# Antibody Fv designs against a Streptomyces GntR family transcriptional regulator

Target, the GntR family regulator: MPDRDLPPYRRIADDLRAAIATAKLAPGEKLKSENELKDLYGTTRVTVRKALALLKADGLLISEQGRGVFVRQ

Starting Fv, with heavy chain (HC) and light chain (LC) each numbered sequentially: VH: EVQLQQSGAELVKPGASVKISCKASGYTFTDVSINWVKQSRGKSLEWIGYINTGKGYTNYNQRFKGKATLTVDKSSSTAYIQLNSLTSEDSAVYYCARVYYDYGILEEYWGQGTSVTVSS VL: DIVMTQTTSSLSASLGDRVTISCRASQDIYYLLNWYQQKPDGTVKLLLYYASDLQSGVPSRFSGSGSGTDYSLTISNLEPEDIATYYCQQYRSLTQTFGGGTKLEIK

Computed backbone of the complex, before any changes:
């Protein structure tokens, strides 16, 4: 694969954007926890949080306190 | 190997409804999406929306809310689009496309298209 | 909606040529872009996803490049079966959109 010189949090954000666009993650679906995503991507929780912050800023994800992070409807 | 067979051409009167089928073979009908795309004569492709085949979630282009309804029948591996209150502006070819995504790998295959002609 | 613009509506080229088709997004789409081929008979195939990744079975003479708002499809060593219209599509946003298409004719 061509090397897109991107920081890890951007690569994770791009993967999650693609998962949302393809309905792998559907509207209203709850995301895996930060710890689960950390393990899945082989990274740190800080890196995962940066990726999720990008997607929240883009309006793709919403946090619901005490319930987790969801794909926005 | 993966095939999407769409139902045949439709000639309908204004105000009617039509339901187009998209039958899939050669893949599992779980956690993929069936996307629908409109192409008016001589024009670009226009994304209508998708339906997730496993969970039934939908995502619609705002322009098609109220016009199009997407459904699936898991037992027959068939997706449907219903188009309501047809006008001449709905005359187009309608495509279905099966999209699978898993961690950086995307697979996408299209049906042959279904022509809808709304005659005055 | 993110507007995708293909400013060149048609191209003519000779067999064996290398052609480049451009696509511009109205905002950064972070490589979340597909390229499609539509044959004259209406058959549509995905060529590339994530701006430059080939779908299985697509010949390597198709390649993609770009970043940010500006993306390109390059077809090297044109063959007769490459007569088609080529569309870009963004999937960065929930509402996906296509470019206007670029029709490729071979002399």

All structures and binding changes were computed predictions, not laboratory measurements.

## HC L106F / LC Y30V

HC L106 grazed target T22, and LC Y30 rested against target R10. The design was predicted to bind worse than the start and was dropped. F106 packed against T22, but V30 made little contact and HC G104 lost its backbone hydrogen bond to target D15. Either mutation could have been responsible.

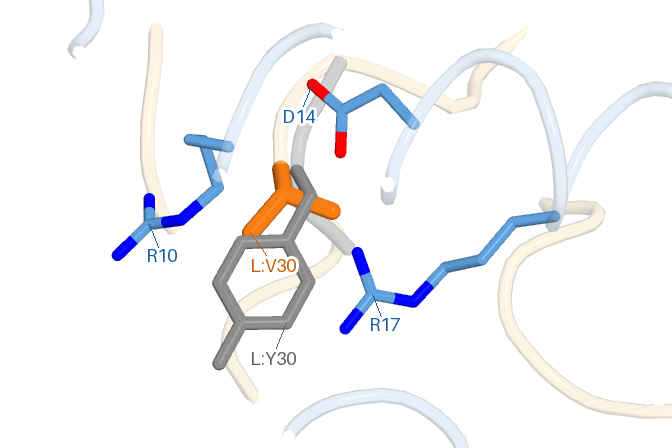
LC Y30V, with the old side chain gray, the new one orange, and target R10, D14 and R17 blue. In every panel, a dashed line is a polar contact in that particular model; only those that persist from model to model count as bonds in the text.

## HC Y103D / LC R92F

HC Y103 lay against target L40, while LC R92 formed a salt bridge with target D58 near the like-charged target R17. Predicted binding was worse, so the starting design stayed. F92 leaned on R17, and D103 only brushed target K24. Losing the salt bridge, the L40 contact or the HC G104 hydrogen bond may have hurt.

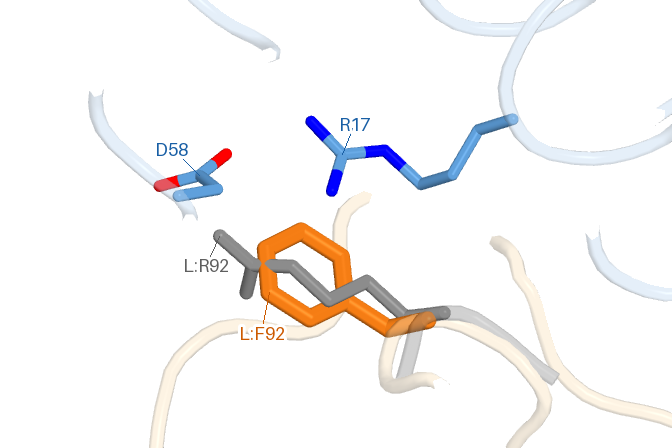
LC R92F with target R17 and D58.

## LC L32H/S52L

LC L32 touched target R17, and LC S52 hydrogen-bonded to target R4. This pair was predicted to bind better and became the best design so far. H32 packed against target D14 and R17, and L52 against target D3 and R4. Broader packing at either position may have helped.

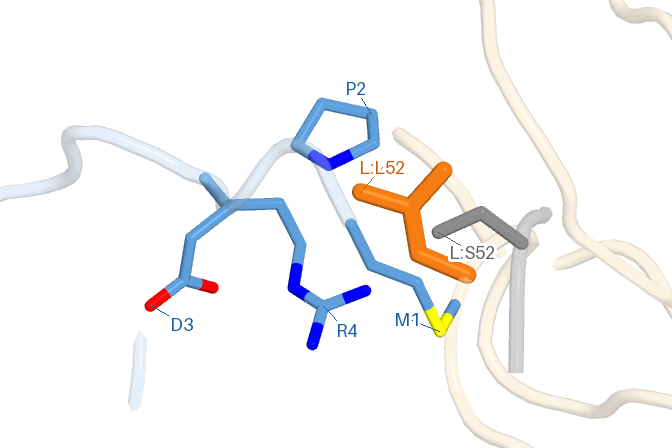
LC S52L with target M1, P2, D3 and R4.

## LC H32N

The LC H32 ring sat against target D14 and R17. With asparagine, the design was predicted to bind far worse, and histidine stayed. N32 still touched R17 but traded packing on D14 for a hydrogen bond, suggesting that a small amide could not replace the ring's surface.

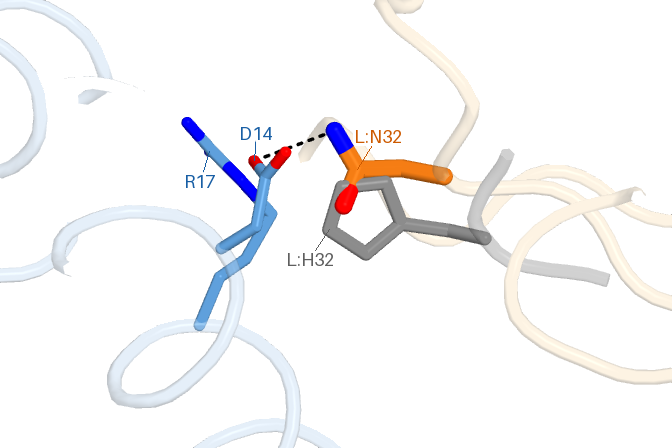
LC H32N with target D14 and R17.

## HC Y101V

HC Y101 hydrogen-bonded to target D15 and covered target D15, A18, A19, T22 and K24. The valine design was predicted to bind worse and was discarded. V101 was probably too short: it missed D15 and A18, and neighboring HC D102 also lost its salt bridge to K24.

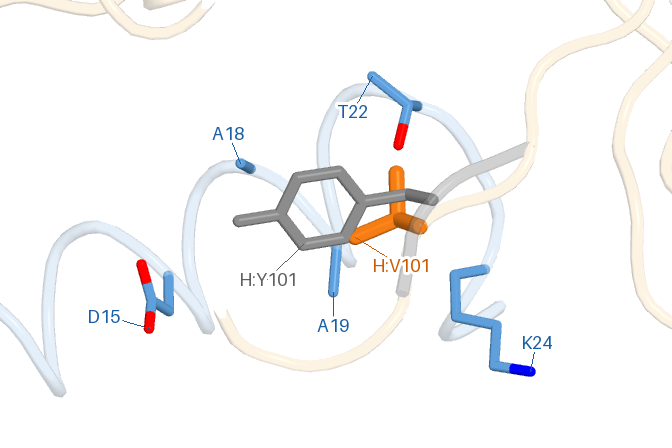
HC Y101V with target D15, A18, A19, T22 and K24.

## LC D53N

LC D53 formed a salt bridge with target R4. Predicted binding worsened, so aspartate was retained. N53 hydrogen-bonded to R4, likely a poor substitute for charge pairing. The salt bridge from HC K55 to target E29 also disappeared.

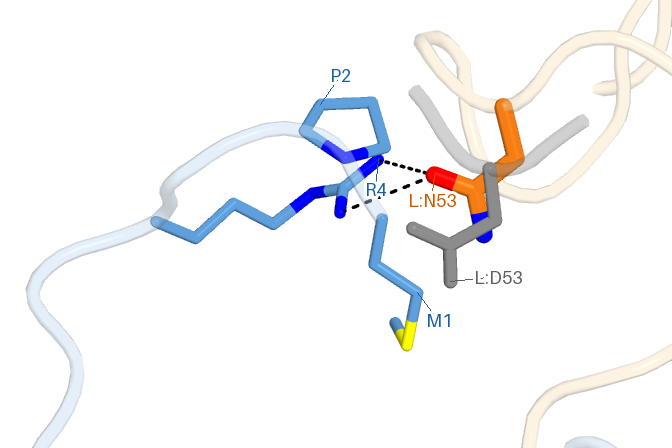
LC D53N with target M1, P2 and R4.

## HC N52H

HC N52 hydrogen-bonded to the backbone of target A23. The mutant was predicted to bind better, making it the best design so far. H52 packed against A23 instead, and LC H32 gained a hydrogen bond to target D14. A ring may suit this small nonpolar patch better than an amide.

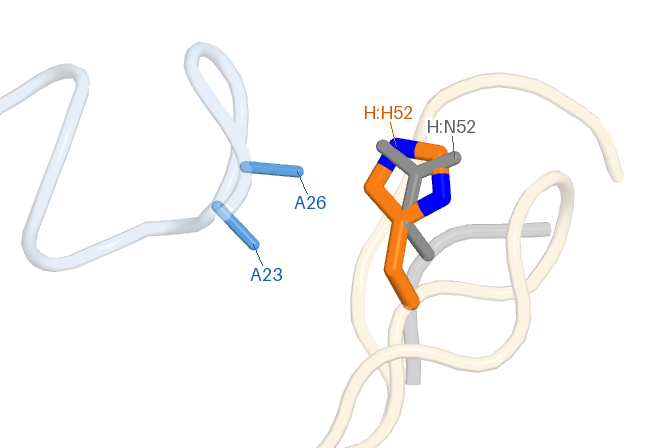
HC N52H with target A23 and A26.

## HC Y57A / LC Y30S

HC Y57 covered target A26 and P27, and LC Y30 leaned on target R10. Predicted binding was better, and both mutations were carried forward. A57 still touched P27, S30 hydrogen-bonded to target R10 and D14, and HC Y50 regained contacts with P27 and the target I20 backbone. The new hydrogen bonds or extra room for HC Y50 could explain the gain.

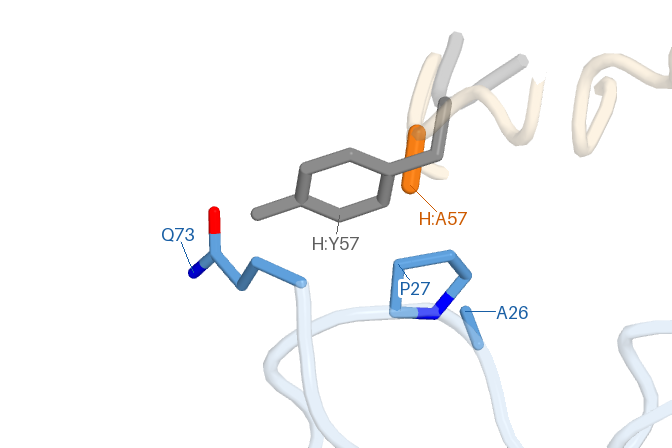
HC Y57A with target A26, P27 and Q73.

## LC S30E/L52T

LC S30 hydrogen-bonded to target R10 and D14, while LC L52 touched target P2 and R4. The design was predicted to bind about as well as the best design so far and was not adopted. E30 lay against R10, close to the like-charged D14, and T52 hydrogen-bonded to R4. Gains and losses may have canceled.

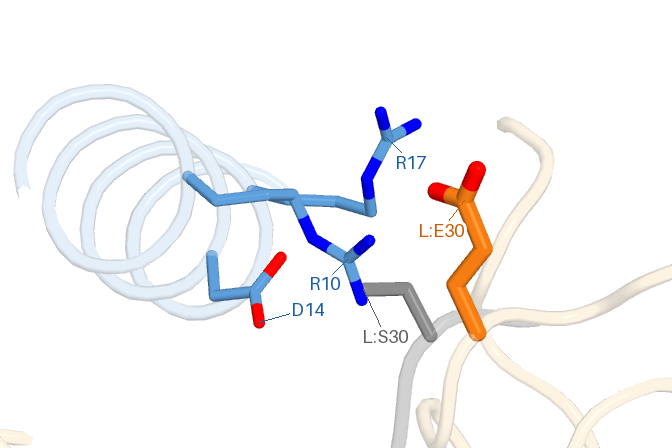
LC S30E with target R10, D14 and R17.

## HC A57F / LC D53Q

HC A57 touched target P27, and LC D53 paired with target R4. Together the mutations gave worse predicted binding, and neither was kept. F57 added contact with target A26, but Q53 scarcely reached R4 and HC Y50 lost its hydrogen bond to target I20. The missing salt bridge probably contributed, as with D53N.

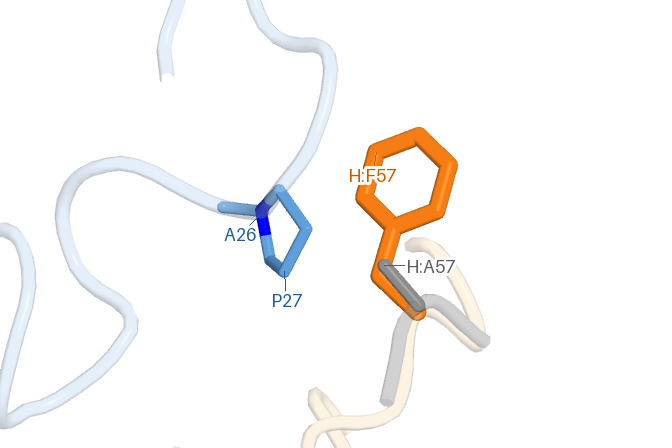
HC A57F with target A26 and P27.

## HC T58A/Y101Q

HC T58 skimmed target P27, while HC Y101 stretched from target D15 to K24. This design was predicted to bind worse and was set aside. A58 remained peripheral, and Q101 held only target T22, by packing and a hydrogen bond. Losing tyrosine's coverage was the likelier cause, though the mutations were not separated.

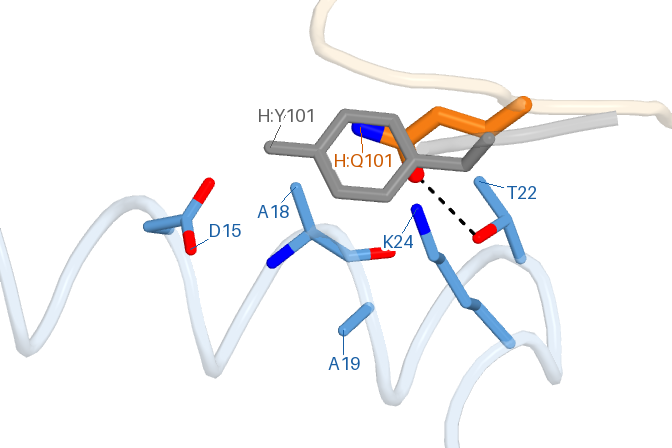
HC Y101Q with target D15, A18, A19, T22 and K24.

## LC R92Y

LC R92 paired with target D58 while pressing against the positive target R17. The tyrosine variant was predicted to bind better and became the best design so far. Y92 hydrogen-bonded to both residues and packed against R17. It probably relieved charge repulsion while its hydroxyl, which phenylalanine lacks, kept D58 engaged.

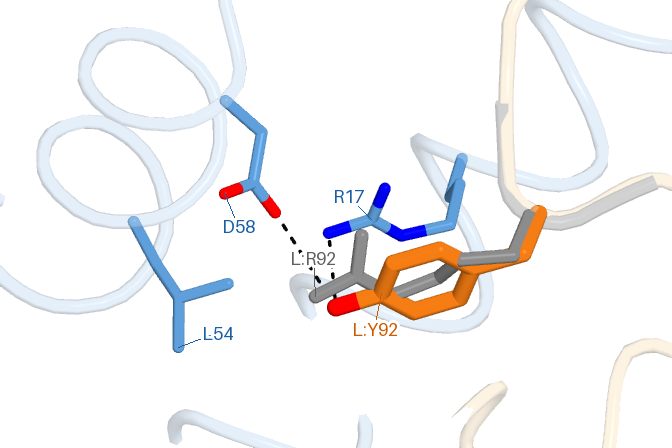
LC R92Y with target R17, L54 and D58.

## HC Y101I

HC Y101 lay along the target helix, hydrogen-bonded to target D15. Isoleucine made predicted binding worse, so tyrosine stayed. I101 touched target A18, T22 and K24 but missed D15 and A19, and HC Y50 lost contacts too. Nonpolar bulk apparently could not replace tyrosine's reach and hydroxyl.

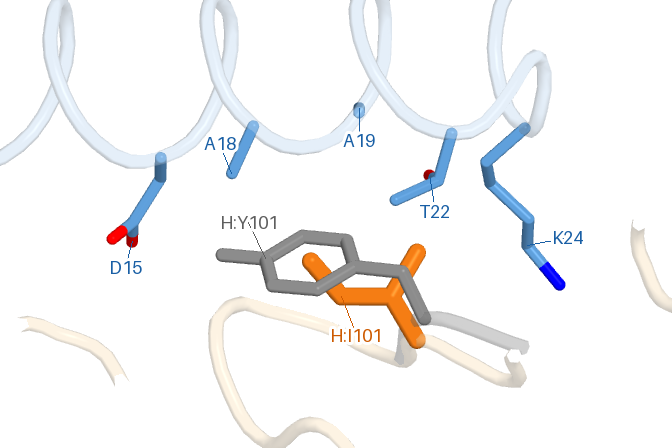
HC Y101I with target D15, A18, A19, T22 and K24.

## LC L52S

LC L52 rested against target D3 and R4. Restoring serine left predicted binding essentially unchanged, and leucine was kept. S52 hydrogen-bonded to R4 again. Either contact seemed adequate, suggesting that L32H drove the earlier gain from LC L32H/S52L.

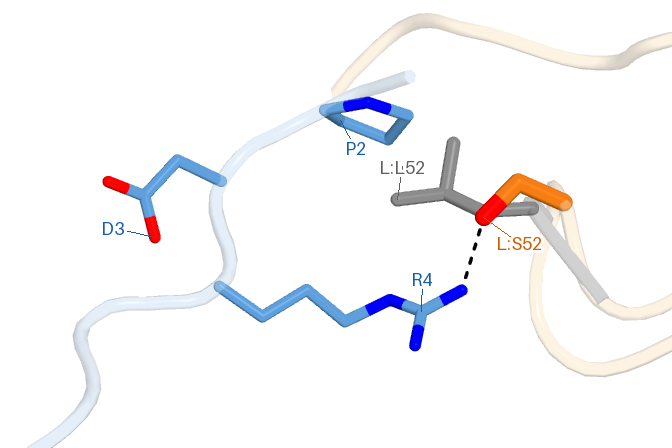
LC L52S with target P2, D3 and R4.

## HC G104R

HC G104 made only glancing contact with target D15. The design was predicted to bind about equally well, so glycine remained. R104 formed a salt bridge with target D3, and HC Y103 gained packing against target D15 and Y41 as HC Y101 lost its packing on D15. The contacts did not clearly explain the lack of benefit.

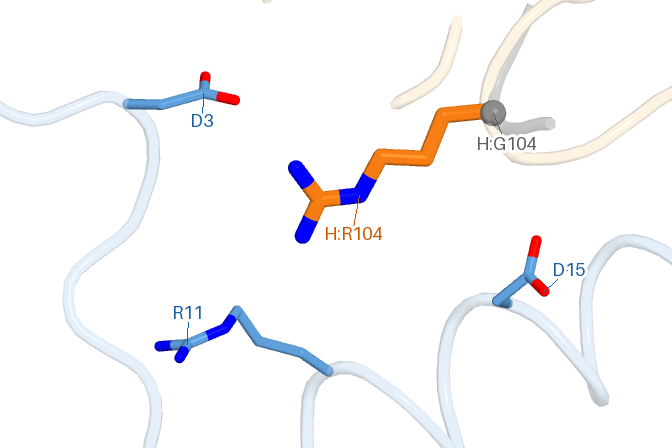
HC G104R with target D3, R11 and D15.

## HC Y50K

HC Y50 hydrogen-bonded to the target I20 backbone and nestled against target A21, A23 and P27. With lysine, the Fv was predicted to bind worse, and the mutation was dropped. K50 hydrogen-bonded to the I20 and A21 backbones but no longer touched P27. A flexible, charged side chain probably suited this nonpolar patch poorly.

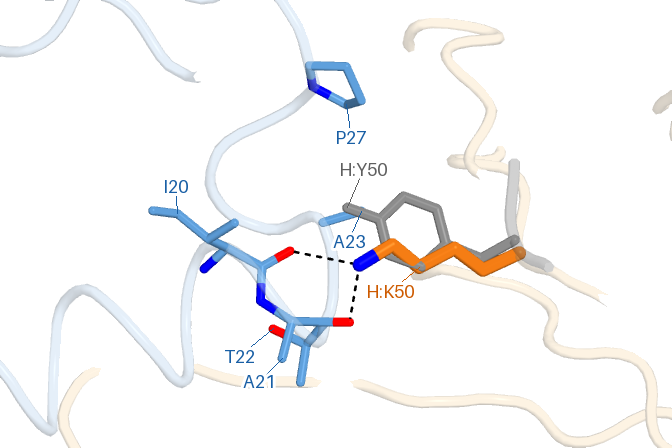
HC Y50K with target I20, A21, T22, A23 and P27.

## HC Y50G / LC L52P

HC Y50 contacted target I20, A21, A23 and P27, and LC L52 touched target D3 and R4. The pair was predicted to bind worse and was discarded. G50 made no stable contact, whereas P52 packed against target P2 and R4. Removing the tyrosine was the likelier cause, although proline may have contributed.

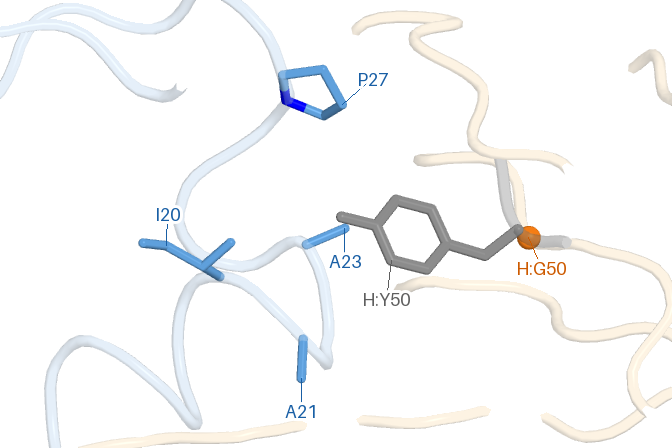
HC Y50G with target I20, A21, A23 and P27.

## Final design: HC N52H/Y57A and LC Y30S/L32H/S52L/R92Y

The best design overall emerged with LC R92Y. It was predicted to bind far better than the start, with a confidently modeled interface.

Final sequences: VH: EVQLQQSGAELVKPGASVKISCKASGYTFTDVSINWVKQSRGKSLEWIGYIHTGKGATNYNQRFKGKATLTVDKSSSTAYIQLNSLTSEDSAVYYCARVYYDYGILEEYWGQGTSVTVSS VL: DIVMTQTTSSLSASLGDRVTISCRASQDISYHLNWYQQKPDGTVKLLLYYALDLQSGVPSRFSGSGSGTDYSLTISNLEPEDIATYYCQQYYSLTQTFGGGTKLEIK

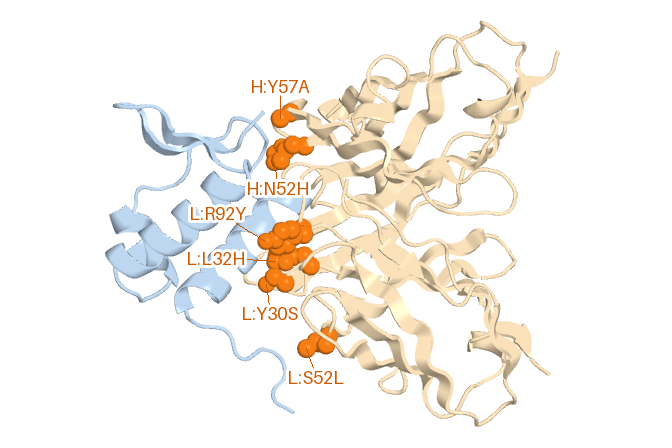
The final complex, with the target pale blue, the Fv pale orange and mutated side chains as orange spheres.

## What the predictions favored

The predictions favored rings with polar groups along the target helix from D14 to T22. HC Y101 covered target A18, A19 and T22 while hydrogen-bonding to target D15. LC H32 lay against target D14 and R17, and LC Y92 linked target R17 and D58. Just past the helix, HC Y50 and H52 packed around target A23.

At the edge, an acidic LC D53 was preferred opposite target R4. Small residues at HC 57 and LC 30 were favored as a pair. LC 52 tolerated leucine or serine, and HC 104 glycine or arginine.

The predictions argued against replacing the tyrosines at HC 50 and 101, shrinking LC H32 to asparagine, neutralizing LC D53, or leaving a positive charge at LC 92 beside target R17. Extra hydrogen bonds or salt bridges alone did not ensure better predicted binding.